Editing a minibinder against a PilZ domain-containing protein

The target is a PilZ domain-containing protein from Candidatus Omnitrophota.

Target sequence: MSQKVERRKYPRIRDENISIKLSGDGFDTITQSLDVSASGIYCKVDRPIPVMSRVQLVLSLPGKPNASHPITMNIDGVVVREHPVKKDGRVQYYDVAIFFNMLMPKERKSLIQYINSRVE

Starting binder sequence: HVSREEFEAYKKKIREFLEEMRKHFDEDDFEDLENAVEAFMKRAKKLSELEDLYETLQKIRKQAAQ

This is the structural model for those sequences.
Amino acid sequence: MSQKVERRKYPRIRDENISIKLSGDGFDTITQSLDVSASGIYCKVDRPIPVMSRVQLVLSLPGKPNASHPITMNIDGVVVREHPVKKDGRVQYYDVAIFFNMLMPKERKSLIQYINSRVE
Amino acid sequence: HVSREEFEAYKKKIREFLEEMRKHFDEDDFEDLENAVEAFMKRAKKLSELEDLYETLQKIRKQAAQ
Repeated sequence: MSQKVERRKYPRIRDENISIKLSGDGFDTITQSLDVSASGIYCKVDRPIPVMSRVQLVLSLPGKPNASHPITMNIDGVVVREHPVKKDGRVQYYDVAIFFNMLMPKERKSLIQYINSRVE
Repeated sequence: HVSREEFEAYKKKIREFLEEMRKHFDEDDFEDLENAVEAFMKRAKKLSELEDLYETLQKIRKQAAQ
């Protein structure tokens, strides 16, 4: 765990405060982050989304205390892990990992600043 | 119409590209990407699916390298 932090270009943080509108072919859902980095995000979804599916994300980052306004950004991503979580043989939700494959430079800078403010 | 040899050569191209991507990710993230790519290639039937995969990987690399 700690030994992996030194190889990381940008930190990955556990942060459940980012609201995510996740869209794809025939679906649109809202969820919360579980962890986030400059390259990807981990969250729960209410439906299966096969690996290598393309998705659109609208992230809403909480603002700084003084600003009080959330920062929103539009990201294209790809699902790289999908794991059904079951209870009594029934799927309750899916854990998904999403890699970003289109994030504009301004939005990327904002995301990195957010992440760095939470690592300190 | 694509020969078996052409199809497998494209997978090798993807694996080589994927290995060059390793330096842009931590080990856990790369393992997730690698597993997803291998699972996709195992099920792929058409060269166009491998071509789409390659394009997607190029976008992911570009994003991660910044």

All structures and binding changes described here are computed predictions, unconfirmed by measurement.

1. Problem: Would the binder edit D28E be expected to raise or lower binding to the target? Solution: Neither; binding likely stays about the same. Neither acid makes a steady target contact from this spot in helix 2, so the extra length appears to add little. The starting binder remains the parent sequence.

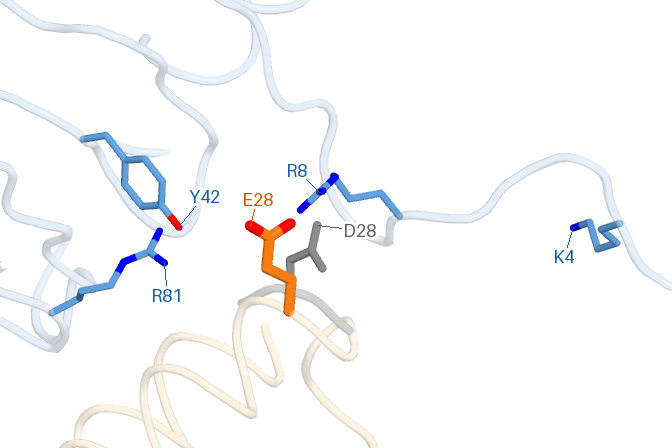
D28E near target R8, Y42 and R81, with the old side chain gray, the new one orange and target residues blue. In every panel, a dashed line is a polar contact in that particular model; the text follows the consensus of the predictions, so the two can differ.

2. Problem: Is predicted binding better after D28P/L33F, or not? Solution: It is far worse. P28 touches target Y10, and F33 meets target F99 as L33 did, but the binder shifts. Its D29 loses packing against target F99, and its D32 against target R81. Proline may distort helix 2, or the larger ring may crowd it. Both edits are dropped.

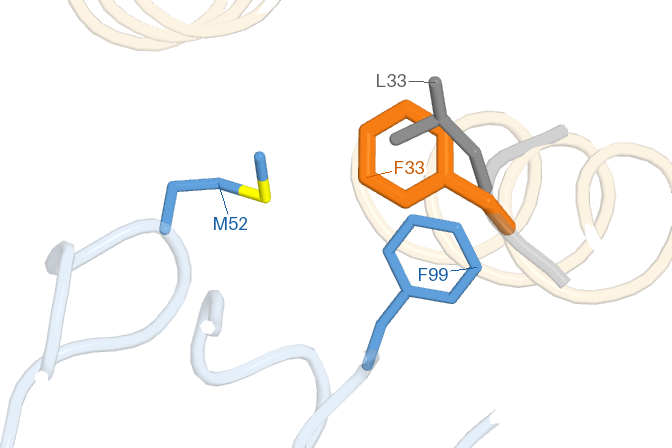
L33F with target M52 and F99, the old binder overlaid on the new pose.

3. Problem: Does A36S/Q66R damage binding to the target? Solution: It does; predicted binding suffers greatly. In helix 2, A36 nestles against target V51, M52 and V80. S36 hydrogen-bonds to the V80 backbone but leaves the other two, perhaps because a hydroxyl suits this oily patch poorly. At the binder's tip, R66 trades contacts with target R108 for L103 and P105. Either edit could be responsible, and neither is kept.

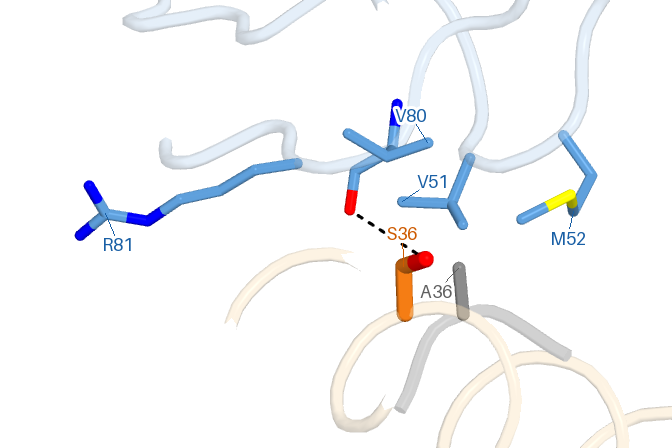
A36S with target V51, M52, V80 and R81.

4. Problem: Could D29Y/L33I cost the binder some of its grip? Solution: Yes, the modelled grip loosens. D29 in helix 2 forms a salt bridge with target R12. Y29 still lies against R12 and F99 but has no charge to offer, a plausible cost. Position 33 also changes partners, from target F99 to V80, so the cause is uncertain. The parent sequence stands.

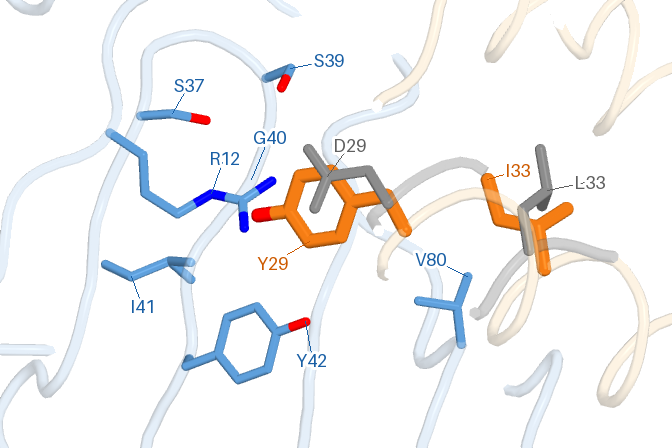
D29Y/L33I with target R12, Y42 and V80.

5. Problem: Would the D29H/L33V mutant be a stronger or a weaker candidate for binding? Solution: Much weaker, by prediction. No reliable bound arrangement emerges, so the new contacts are unknown. The pair removes the acid facing target R12 and shortens a side chain touching target F99, and either may matter. It is discarded.

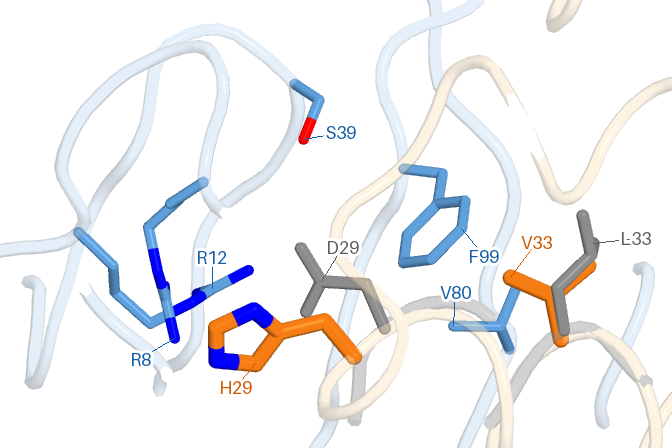
D29H/L33V overlaid on the earlier pose, with target R12, V80 and F99.

6. Problem: Does A36V enhance binding? Solution: No, it reduces predicted binding. Valine touches the same target residues as alanine, V51, M52 and V80, and binder D29 and D32 even gain polar contacts. The contacts do not explain the loss, though a branched side chain may fit this spot poorly and is less at home in a helix. Alanine stays.

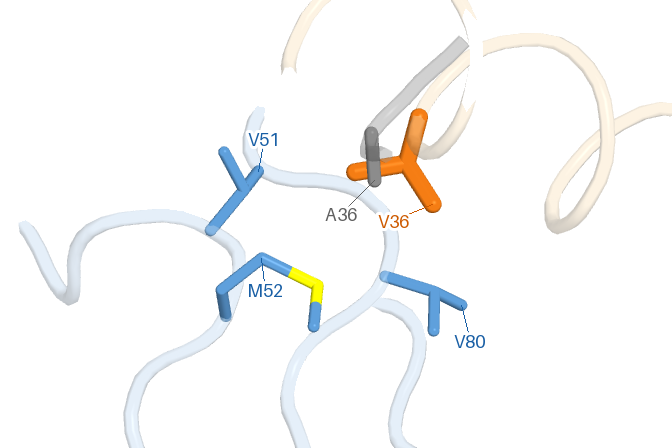
A36V with target V51, M52 and V80.

7. Problem: Would F40M be expected to raise or lower binding? Solution: Lower it, most likely. Both side chains reach from helix 2 to target M52, while binder I60 slips from target V78 to F99. A flat, rigid ring may cover M52 better than a flexible chain does. F40 is retained.

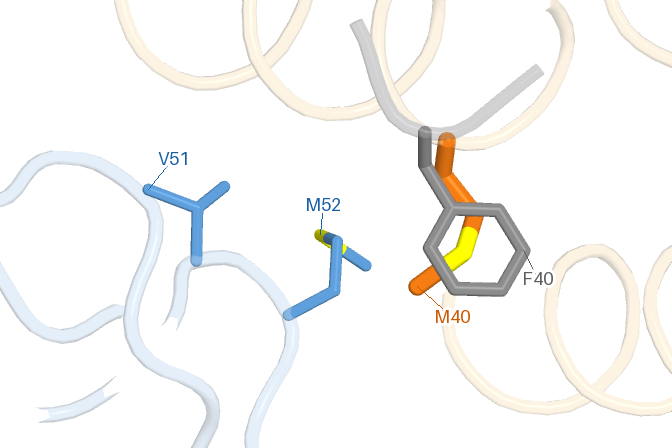
F40M with target V51 and M52.

8. Problem: Is predicted binding better after K23P/R61K, or not? Solution: Better, yes. Neither position 23 in helix 1 nor 61 in helix 3 steadily touches the target, before or after, so contacts cannot account for the gain. An effect on the binder's own shape is possible, but neither edit can be credited alone. This mutant becomes the parent sequence.

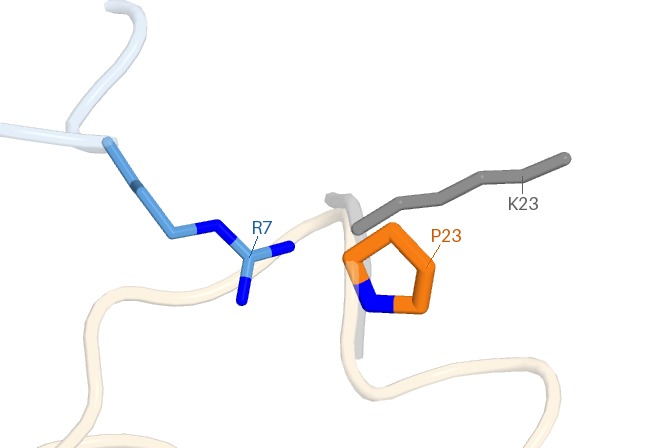
K23P with target R7.

9. Problem: Does D32E/A65K damage binding? Solution: It does; predicted binding falls sharply. D32 in helix 2 makes a salt bridge with target R81, whereas E32 rests on target V80 instead. Binder A36 also loses target V51 and M52. Position 65 has no steady partner either way, so the longer acid is the likelier culprit, though it is not tested alone. Both edits are dropped.

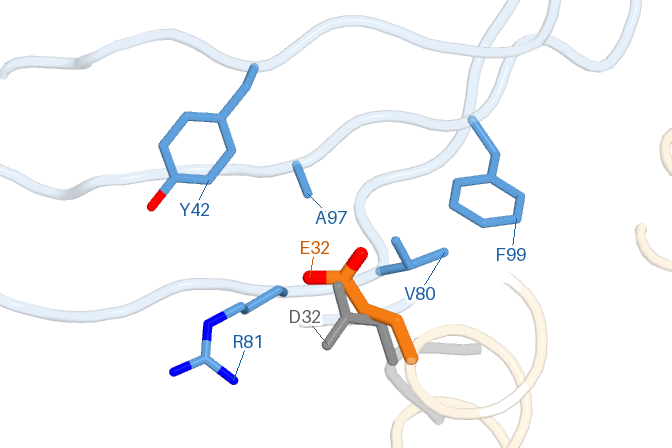
D32E with target Y42, V80 and R81.

10. Problem: Could I60L cost the binder some of its grip? Solution: No, the modelled grip tightens. Both residues lie against target V78 and N101 from helix 3. Elsewhere, binder D26 gains target R8, while binder L33 and Q63 lose target F99 and F100, respectively. These mixed changes give no clear reason, but leucine's shape and preference for helices may help. I60L joins the parent sequence.

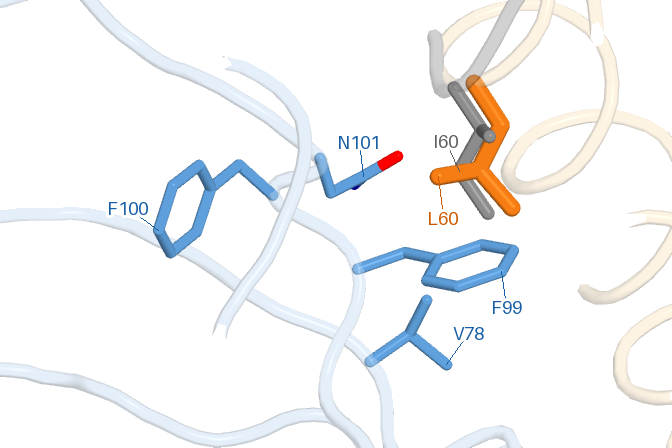
I60L with target V78, F99, F100 and N101.

11. Problem: Would the K59R mutant be a stronger or a weaker candidate? Solution: Neither; its predicted binding is about equivalent. Either residue in helix 3 touches target N101 and holds a positive charge near the positive target R54, so the swap probably leaves any repulsion in place. K59 stays.

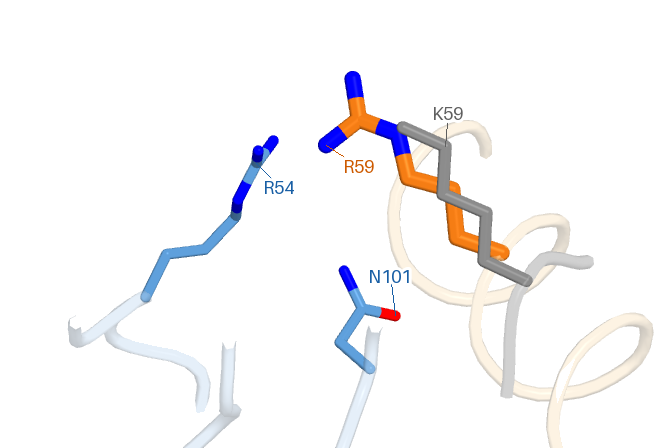
K59R with target R54 and N101.

12. Problem: Does D28E/L53N enhance binding? Solution: Yes, it enhances predicted binding. E28 grazes target R8, while N53 in helix 3 only brushes target M52, against which L53 packed. Binder L60 gains target F99, the backbone of binder Q66 hydrogen-bonds to target Y10, and binder K59 no longer sits close to target R54. This resettling may explain the gain. D28E alone changed little earlier, which points toward L53N or the combination, though the parent sequence then differed. Both edits are carried forward.

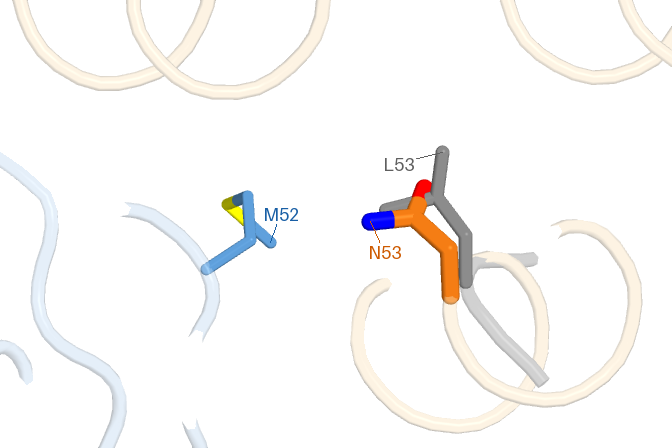
L53N with target M52.

13. Problem: Would F25V/D32N be expected to raise or lower binding? Solution: Lower it, most likely. In the binder's loop, V25 loses the contact that F25 makes with the ring of target F99. Neutral N32 still touches target R81 and hydrogen-bonds to target Y42, but the salt bridge is gone. Either loss could explain the result, and the pair is set aside.

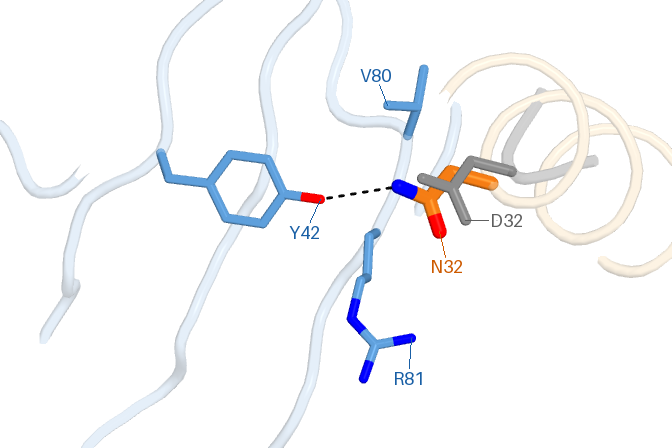
D32N with target Y42, V80 and R81.

14. Problem: Is predicted binding better after L60I, or not? Solution: It is worse. L60 now contacts target F99 and N101, whereas isoleucine keeps N101 and swaps F99 for V78. Binder L33 regains target F99, apparently without making up the difference. The reversal supports the earlier preference for leucine, which stays.

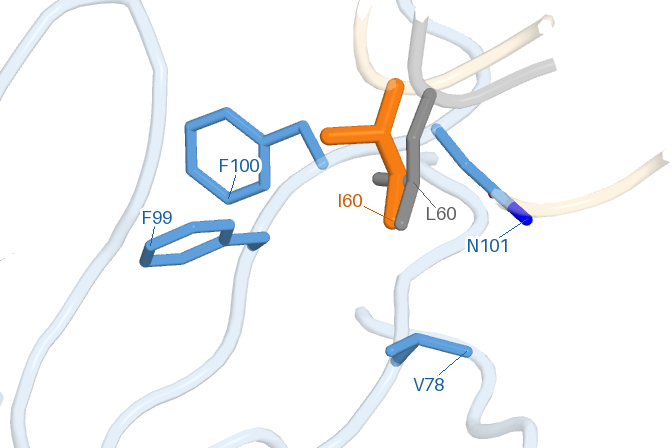
L60I with target V78, F99, F100 and N101.

15. Problem: Does A36M damage binding? Solution: It does; predicted binding drops steeply. Methionine keeps alanine's target partners, V51, M52 and V80. Other contacts form, but binder V37 loses target M52 and binder Q66 loses its bond to target Y10. Together with A36V, this suggests there is little room beyond a methyl group. A36 is retained.

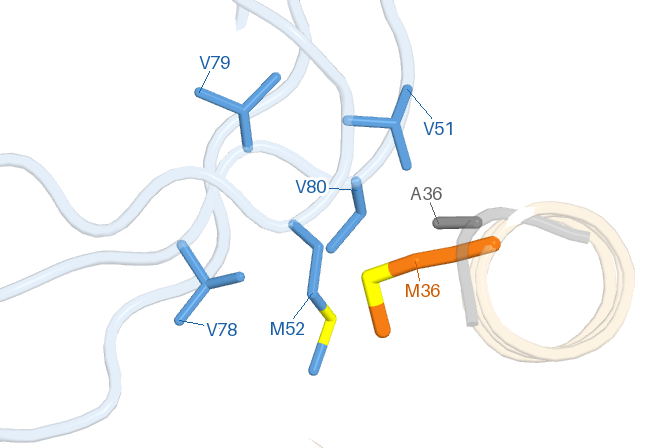
A36M with target V51, M52, V78 and V80.

16. Problem: Could E28L cost the binder some of its grip? Solution: Yes, the modelled grip loosens greatly, and no dependable bound pose is found. E28 makes only glancing contact with target R8, too little to explain such a loss. An acid may help by attracting nearby positive charges from a distance, which leucine cannot do. E28 stays.

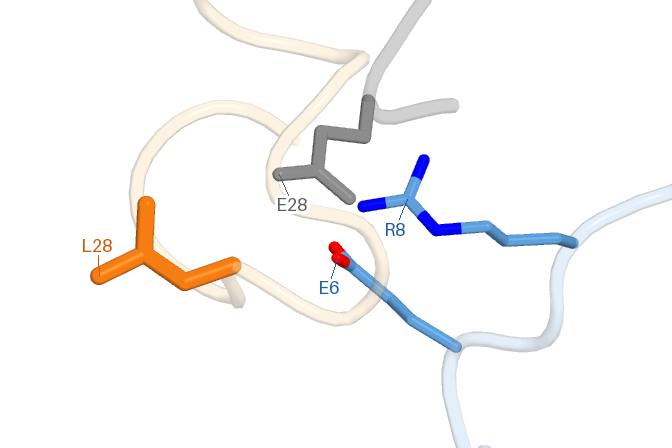
E28L overlaid on the earlier pose, with target E6 and R8.

17. Problem: Would the D29E mutant be a stronger or a weaker candidate? Solution: Neither; it seems about equivalent in predicted binding. E29 preserves the salt bridge to target R12 and the contact with target F99, and adds a hydrogen bond to target S39 without clear benefit. Charge appears to matter more than length here. The parent sequence is unchanged.

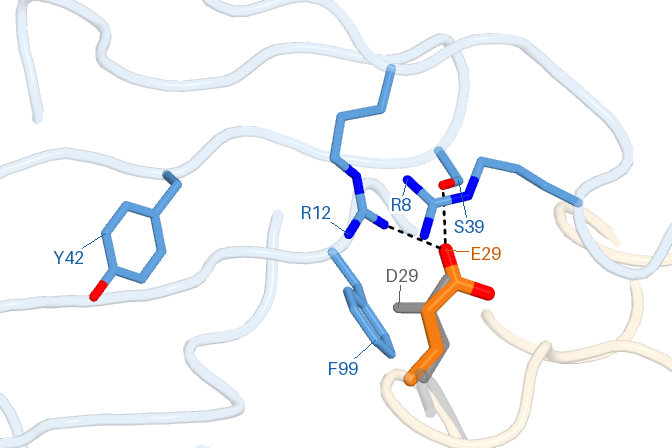
D29E with target R12, S39 and F99.

The best design comes from mutant 12 and carries K23P/D28E/L53N/I60L/R61K. It is predicted to bind far better than the starting binder, with a confidently modelled interface.

Final binder sequence: HVSREEFEAYKKKIREFLEEMRPHFDEEDFEDLENAVEAFMKRAKKLSELEDNYETLQKLKKQAAQ

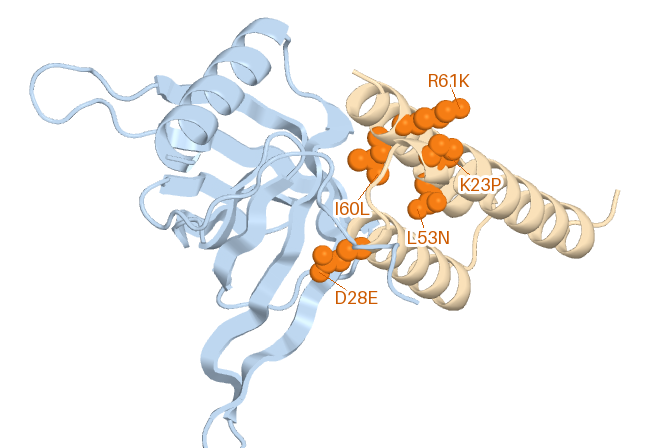
The whole final complex, with the target pale blue, the binder pale orange and side chains that differ from the start as orange spheres.

Against this target, the predictions favor acids facing its arginines. Binder position 29 takes aspartate or glutamate opposite target R12, position 32 appears to prefer aspartate opposite target R81, and position 28 does best as an acid near target R8.

They also favor closely fitted nonpolar side chains: binder A36 against target V51, M52 and V80, F40 against target M52, and L60 against target F99 and N101. Binder F25 on target F99 and Q63 on target N101 and L103 also carry the interface, though neither is tested alone. P23 with K61, and N53 with E28, are supported as pairs.

The predictions argue against larger residues at binder position 36, methionine at 40, isoleucine at 60, and losing the negative charge at 28 or, less certainly, at 29 or 32.